Engineer: The surface this nanobody covers is mostly helical, with one loop, and mixes charged and hydrophobic patches. It belongs to a bacterial ClbS/DfsB family four-helix bundle protein.

Target: MTLQEIIADIHALNEDLEAYERKYGVLSETFYESYTSGEEPEDDTWMPDWADWAGAYKILFRRREQYPRAIQALRE

Starting binder: ELQLVESGGGLVQAGGSLTVSCAASGRTDGILFMGWSRQAPGKERELVAGIDDDGNTLYADTVKGRFTISRDNAKNTLYLQMNSLKPEDTAMYYCAAVRYSEKRRRTVYWGQGTQVTVSG

Predicted starting complex, target first:
Amino acid sequence: MTLQEIIADIHALNEDLEAYERKYGVLSETFYESYTSGEEPEDDTWMPDWADWAGAYKILFRRREQYPRAIQALRE
Amino acid sequence: ELQLVESGGGLVQAGGSLTVSCAASGRTDGILFMGWSRQAPGKERELVAGIDDDGNTLYADTVKGRFTISRDNAKNTLYLQMNSLKPEDTAMYYCAAVRYSEKRRRTVYWGQGTQVTVSG
């Protein structure tokens, strides 16, 4: 991925996370702790959202790990 | 492209057990989540079990305690063990995979489905 692509994806992921945070009334960190502890949604119809939310959260961290490497590559 | 092929469906009596399988082939890198959804006649497709790339699982209340999702990463195969089957579990069962790529943030892939019919 290029640096520009990494930055654009980080912004898009943050928008997705914010939408889920507004919908479910908790920040993504709180949601993810519950998700990894094995808690499940009270409403089964929320399961696709929770799967997508968890995925977006994990990919955000992957992009944030990629960003410093891409910046370092520019300086070399 | 990523391809998903379900197998193992069939006719089983109430109280019985069945395992369905989903083999993933092609572009299997970047799969974040795999799951089983089901669709009964006249109803919407519903996600009943899922597992992510770290092994975190989700189960619908209607199947919790009876169904177990698992995967074999070496074979790129997803399983759903279904125990204590009820007539209400009768549906077409679809495998789904969520793949994340650098050029597309995420793409959902579906298999063709395998029919599970619970009689009695």
């Amino acid at each position: 991925m290029t640096l520009q692509e990494i930055i654009a994806d980080i912004h898009a992921l943050n928008e997705d996370l914010e939408a889920y945070e507004r919908k479910y009334g908790v920040l993504s960190e709180t949601f993810y702790e519950s998700y990894t502890s094995g808690e499940e949604p009270e409403d089964d119809t929320w399961m696709p959202d929770w799967a997508d939310w968890a995925g977006a959260y994990k990919i955000l961290f992957r992009r944030r790990e990629q960003y410093p490497r891409a910046i370092q590559a520019l300086r070399e | 492209e990523l391809q998903l092929v379900e197998s193992g469906g069939g006719l089983v009596q109430a109280g019985g057990s069945l395992t369905v399988s989903c083999a993933a082939s092609g572009r299997t890198d970047g799969i974040l989540f795999m799951g089983w959804s089901r669709q009964a006649p006249g109803k919407e497709r519903e996600l009943v079990a899922g597992i992510d790339d770290d092994g975190n699982t989700l189960y619908a209340d209607t199947v919790k305690g009876r169904f177990t999702i698992s995967r074999d990463n070496a074979k790129n195969t997803l399983y759903l063990q279904m125990n204590s089957l009820k007539p209400e579990d009768t549906a077409m069962y679809y495998c789904a995979a969520v793949r994340y790529s650098e050029k597309r943030r995420r793409t959902v892939y579906w298999g063709q489905g395998t029919q599970v019919t619970v009689s009695g």

Analyst: All structures and binding effects here are predictions, not experimental findings. Numbering runs sequentially along each chain rather than by an antibody scheme. Every mutation is in the binder, and each mutant is built from and compared with the reference, the best design so far.

Engineer: Gain, loss or no change from glycines in place of Lys103 and Arg104?

Analyst: A predicted gain, making this the reference. Neither original CDR3 residue has a steady target contact, whereas both glycine backbones hydrogen-bond to target Asp9. Binder Arg106 adds a salt bridge to target Asp16. Flexibility may let the loop settle closer, though neither mutation can take sole credit.

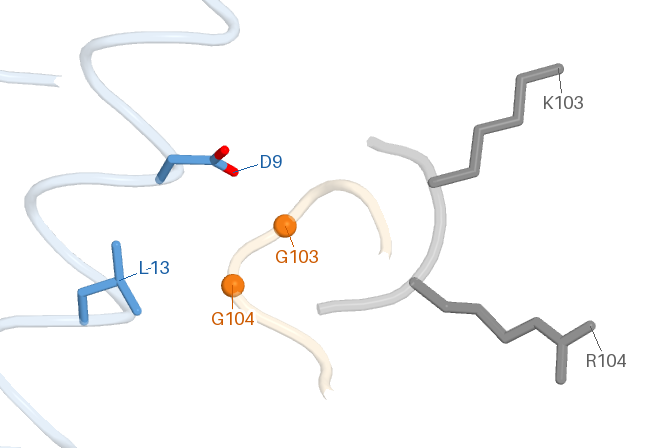
Glycines in place of Lys103 and Arg104 near target Asp9 and Leu13, with the old binder overlaid on the new pose (old side chains gray, new orange, target blue). Only one of the repeated predictions is pictured each time, with dashes for its possible hydrogen bonds; the text follows the consensus of the predictions, so the two can differ.

Engineer: Do tyrosine in place of Asn56 and valine in place of Leu58 weaken binding?

Analyst: Yes, predicted binding is far weaker. In CDR2, tyrosine keeps asparagine's contacts with target Tyr35 and Thr36, while position 58 trades target Tyr35 and Ala51 for Met47 and Trp50. Valine may be too short, but the two effects cannot be separated.

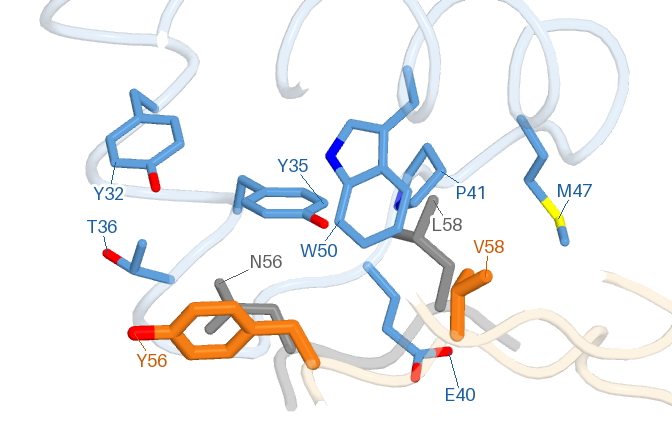
Tyrosine in place of Asn56 and valine in place of Leu58, near target Tyr35, Thr36, Met47 and Trp50.

Engineer: True or false: with leucine in place of Asn56, the binder falls behind the reference.

Analyst: True, it is predicted to bind less well. Leucine still rests against target Tyr35 and Thr36, but binder Asp52 loses its packing with target Tyr35, and binder Leu58 with target Ala51. The cost may lie in unsettling these neighbours.

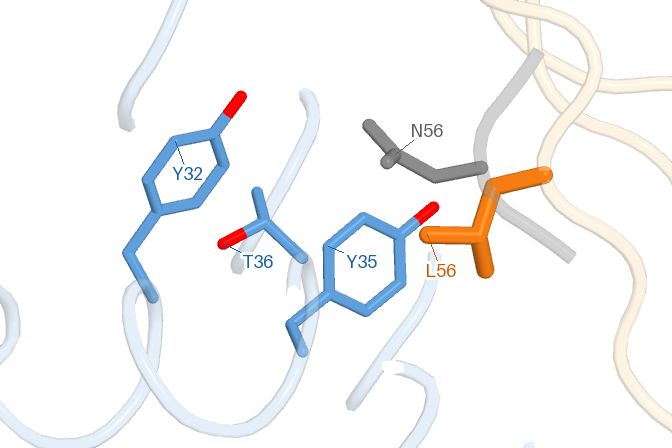
Leucine in place of Asn56, near target Tyr32, Tyr35 and Thr36.

Engineer: Give a verdict on histidine in place of Gly104: tighter, looser or the same?

Analyst: Looser, as modelled. Histidine keeps the backbone bond to target Asp9, meets target Ala12 and Leu13, and hydrogen-bonds to target Asp16. However, binder Tyr100 loses its hydrogen bond to target Asp9, which may outweigh the additions.

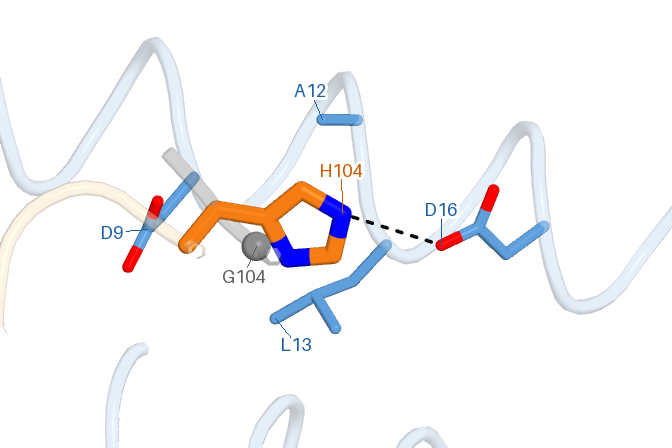
Histidine in place of Gly104, near target Asp9, Ala12, Leu13 and Asp16.

Engineer: Gain, loss or no change from histidine in place of Arg106?

Analyst: A large predicted loss. This CDR3 arginine forms salt bridges with the target's Asp16 and Asp52 and lies against its Ile59. Histidine, shorter and mostly neutral, only grazes target Asp52. Binder Tyr100 also loses its bond to target Asp9, and new contacts elsewhere apparently cannot compensate.

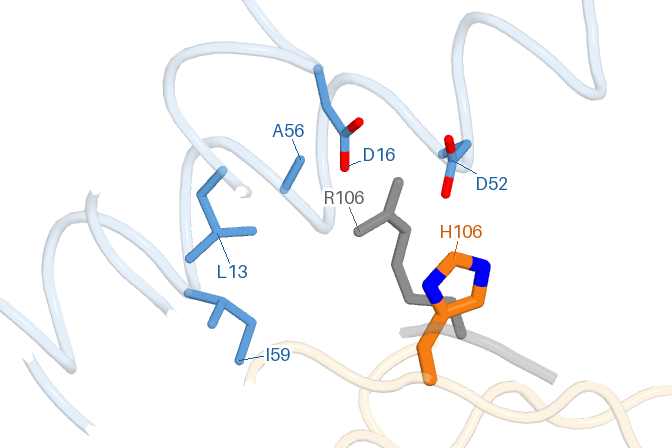
Histidine in place of Arg106, near target Asp16, Asp52 and Ile59.

Engineer: Does glutamine in place of the binder's own Asp52 weaken binding?

Analyst: Yes, greatly, in the prediction. This CDR2 aspartate packs against and hydrogen-bonds to target Tyr35, and pairs with target Lys58. Glutamine is longer and uncharged, which may spoil that fit, but the mutant has no reliable bound arrangement to inspect.

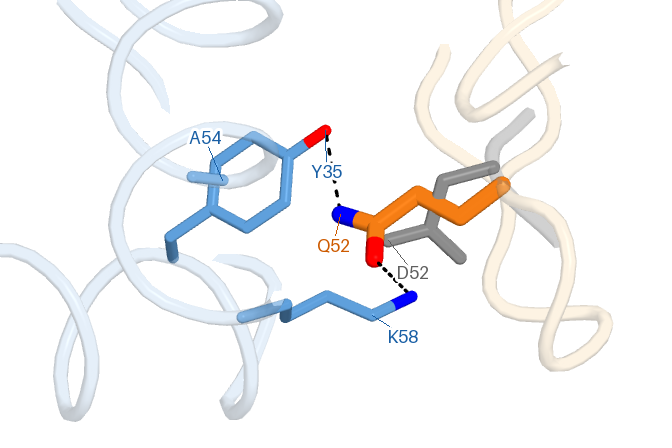
Glutamine in place of binder Asp52, near target Tyr35 and Lys58.

Engineer: True or false: binding suffers with leucine in place of Asp52 and tyrosine in place of Arg106.

Analyst: True, it is predicted to be far weaker. Neither replacement can make the original salt bridges, to target Lys58 from CDR2 and target Asp16 and Asp52 from CDR3. Where this mutant sits is uncertain.

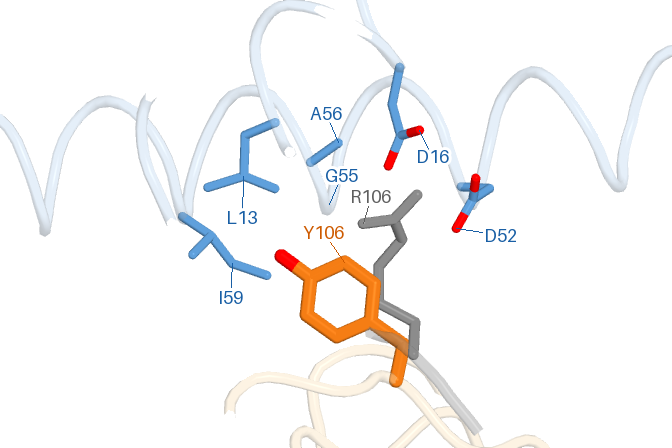
Tyrosine in place of Arg106, overlaid on the reference pose near target Asp16, Asp52 and Ile59.

Engineer: Tighter, looser or the same with glutamate in place of Asp52 and glycine in place of Asp53?

Analyst: Far looser by prediction, with no dependable placement. Glutamate keeps the charge but lengthens the side chain, while glycine removes the acid that pairs with target Lys58 and Arg62. Either could be responsible.

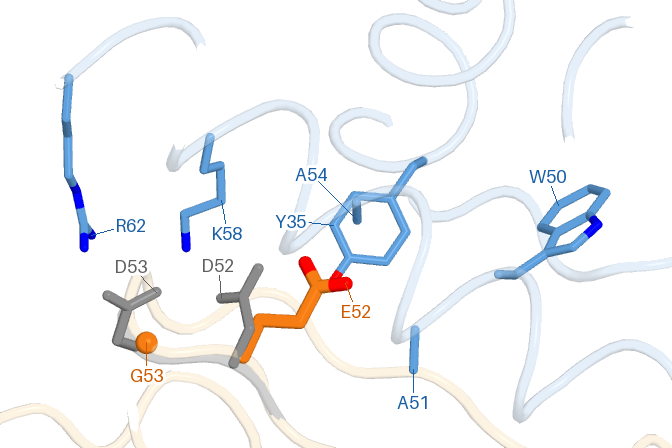
Glutamate in place of Asp52 and glycine in place of Asp53, overlaid on the reference pose near target Tyr35, Lys58 and Arg62.

Engineer: Gain, loss or no change from glycine in place of Glu102?

Analyst: A computed gain, and this becomes the reference. The CDR3 glutamate sits near target Glu5, so removing it plausibly relieves repulsion. Glycine itself only brushes target Asp9, but binder Tyr100 now packs against that residue, and binder Leu58 against target Trp50.

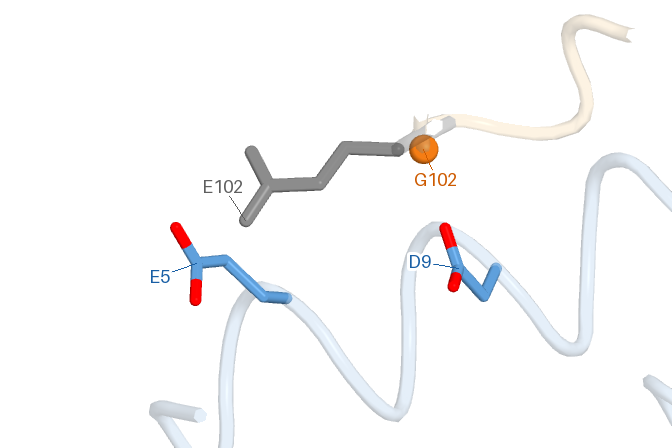
Glycine in place of Glu102, near target Glu5 and Asp9.

Engineer: Do tyrosine in place of Asp52 and lysine in place of Tyr100 weaken binding?

Analyst: Yes, it is expected to be far weaker. The mutations remove the acid facing target Tyr35 and Lys58, and the CDR3 ring contacting target Asp9 and Ile59. The resulting complex is too uncertain to assign new contacts.

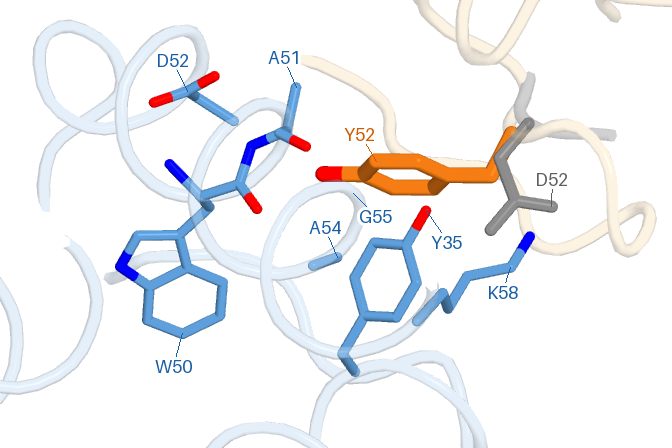
Tyrosine in place of binder Asp52, overlaid on the reference pose near target Tyr35 and Lys58.

Engineer: True or false: binding drops with leucine in place of Tyr59 and lysine in place of Arg106.

Analyst: True, as predicted. Position 59 in CDR2 only skims target Glu40 and Met47 either way. Lysine keeps the salt bridge to target Asp52 but misses target Asp16. Arginine's broader charged tip probably spans the two better, though this mutant does not isolate that effect.

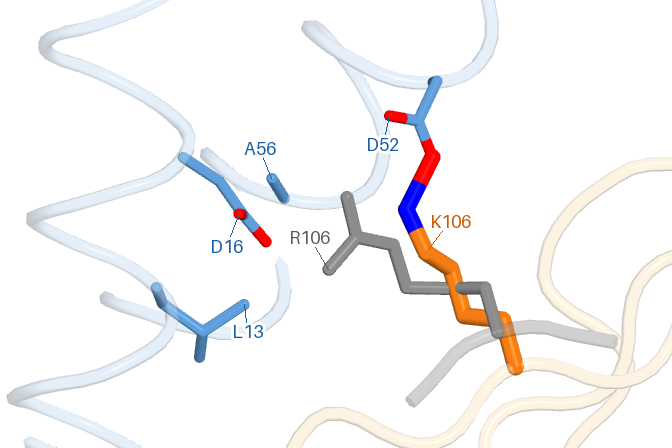
Lysine in place of Arg106, near target Asp16 and Asp52.

Engineer: Your verdict on histidine in place of Asn56 and isoleucine in place of Gly104?

Analyst: Far looser, as modelled. Histidine keeps target Thr36 but loses target Tyr35. Isoleucine presses against target Asp9, Ala12 and Leu13, which glycine hardly reaches. The binder shifts, and its Leu32, Leu47 and Leu58 lose contact with target Ile59, Pro48 and Ala51 respectively. Bulk at either site may displace it.

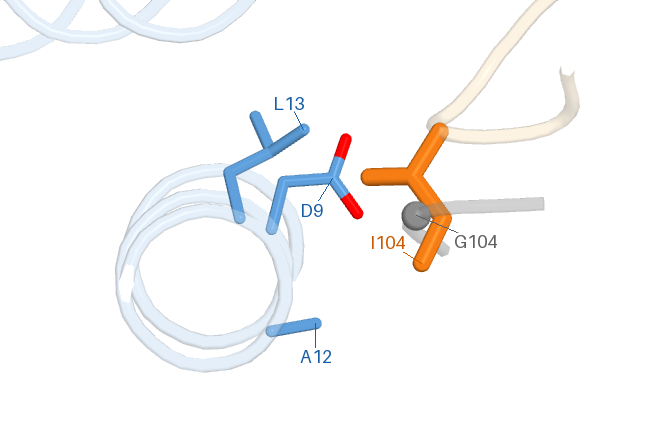
Isoleucine in place of Gly104, near target Asp9, Ala12 and Leu13.

Engineer: Gain, loss or no change from isoleucine in place of Arg106?

Analyst: A large predicted loss, with no trustworthy pose. A short hydrophobic side chain cannot replace the salt bridges to target Asp16 and Asp52, which likely explains it.

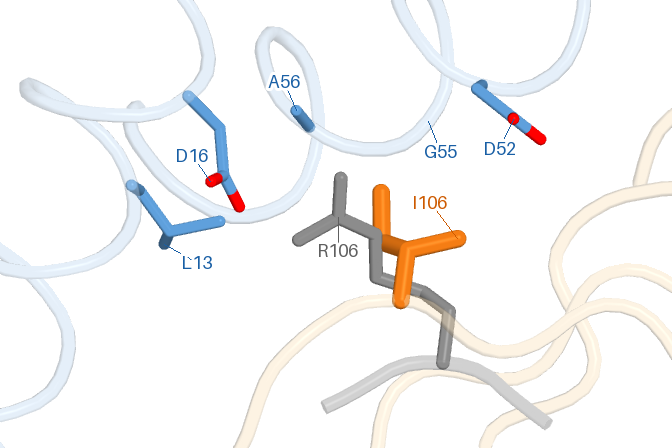
Isoleucine in place of Arg106, near target Asp16 and Asp52.

Engineer: Do asparagine in place of Asp53 and leucine in place of Asn56 weaken binding?

Analyst: No, predicted binding is about unchanged, and the reference stays. Position 53 exchanges salt bridges with target Lys58 and Arg62 for a hydrogen bond to that lysine. Leucine keeps target Tyr35 and Thr36, while binder Asp52 and Leu58 lose some packing. The contacts do not explain why this pair is tolerated when leucine alone hurts the earlier reference.

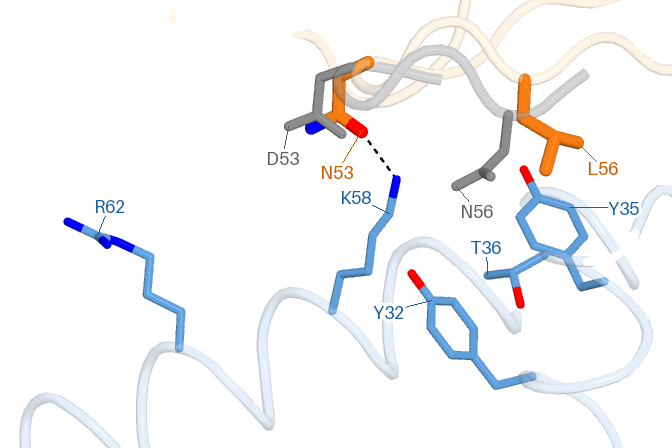
Asparagine in place of Asp53 and leucine in place of Asn56, near target Tyr35, Thr36, Lys58 and Arg62.

Engineer: True or false: serine in place of Asp53 falls short of the reference.

Analyst: True, computed binding is weaker. Serine forfeits the salt bridges and scarcely reaches target Lys58. Binder Asp52 also loses its bridge to that lysine, and binder Tyr100 loses its bond to target Asp9 and contact with target Ile59. Extra CDR1 packing seems not to compensate.

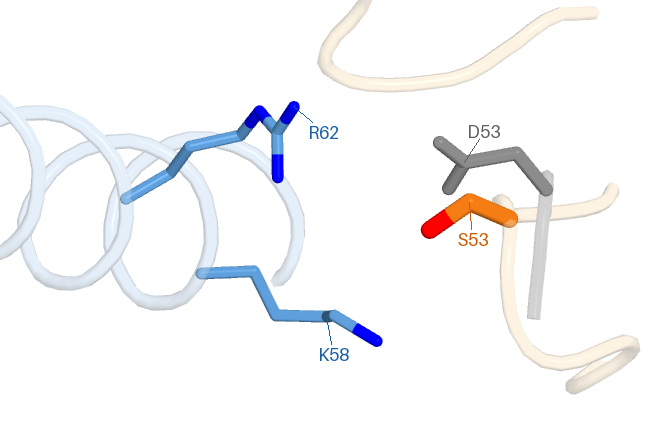
Serine in place of Asp53, near target Lys58 and Arg62.

Engineer: Tighter, looser or the same with tyrosine in place of Arg106 alone?

Analyst: Far looser, by prediction. The ring lies against target Ile59, but the bridges to target Asp16 and Asp52 are gone. Packing appears a poor substitute for charge here.

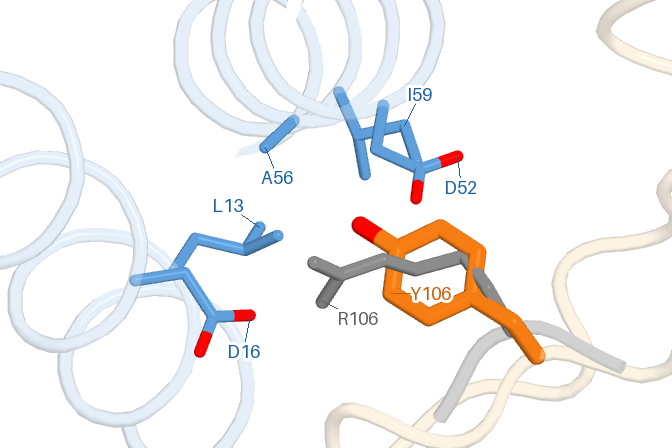
Tyrosine in place of Arg106, near target Asp16, Asp52 and Ile59.

Engineer: Gain, loss or no change from methionine in place of Tyr59?

Analyst: Essentially no predicted change, so the reference stands. Tyrosine only grazes target Glu40 and Met47. Methionine hydrogen-bonds to that glutamate through its backbone, suggesting the side chain matters little.

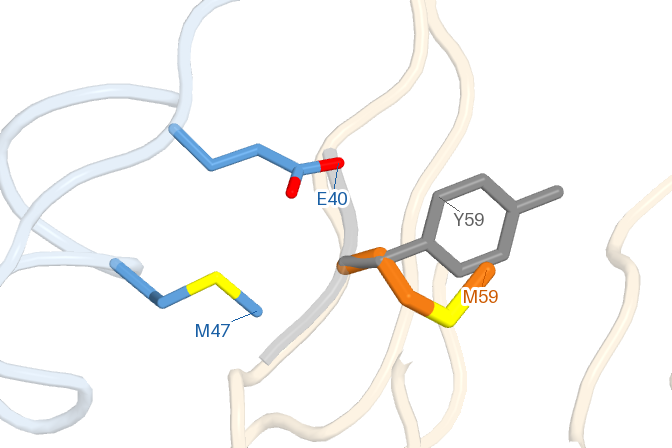
Methionine in place of Tyr59, near target Glu40 and Met47.

Engineer: Which design ranks highest overall?

Analyst: The one with glycines in place of Glu102, Lys103 and Arg104. It is predicted to bind far better than the start, with a confidently modelled interface.

Its sequence: ELQLVESGGGLVQAGGSLTVSCAASGRTDGILFMGWSRQAPGKERELVAGIDDDGNTLYADTVKGRFTISRDNAKNTLYLQMNSLKPEDTAMYYCAAVRYSGGGRRTVYWGQGTQVTVSG

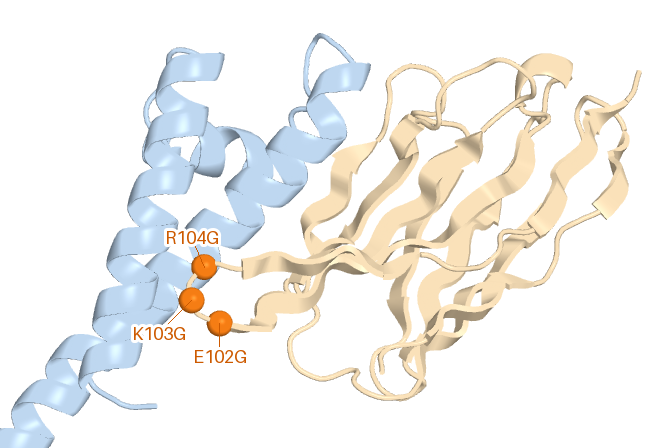
The whole final complex, target pale blue and binder pale orange, with side chains that differ from the start as orange spheres.

Engineer: What does this target want from a binder?

Analyst: The predictions favor matched charges on both CDR2 and CDR3. They prefer aspartate at binder position 52, facing target Tyr35 and Lys58, and arginine at 106, spanning target Asp16 and Asp52. Aspartate also suits position 53, though asparagine is tolerated alongside leucine at 56.

The favored design keeps hydrophobic Leu58 against target Tyr35, Met47, Trp50 and Ala51, and Tyr100 against target Asp9 and Ile59, although neither binder position is tested alone. Glycines at 102 to 104 seem to let CDR3 approach target Asp9.

The predictions argue against replacing binder Asp52 or Arg106, an acid near target Glu5, bulk at 104 and, less certainly, rings at 56. Added contacts need not help when existing ones are lost.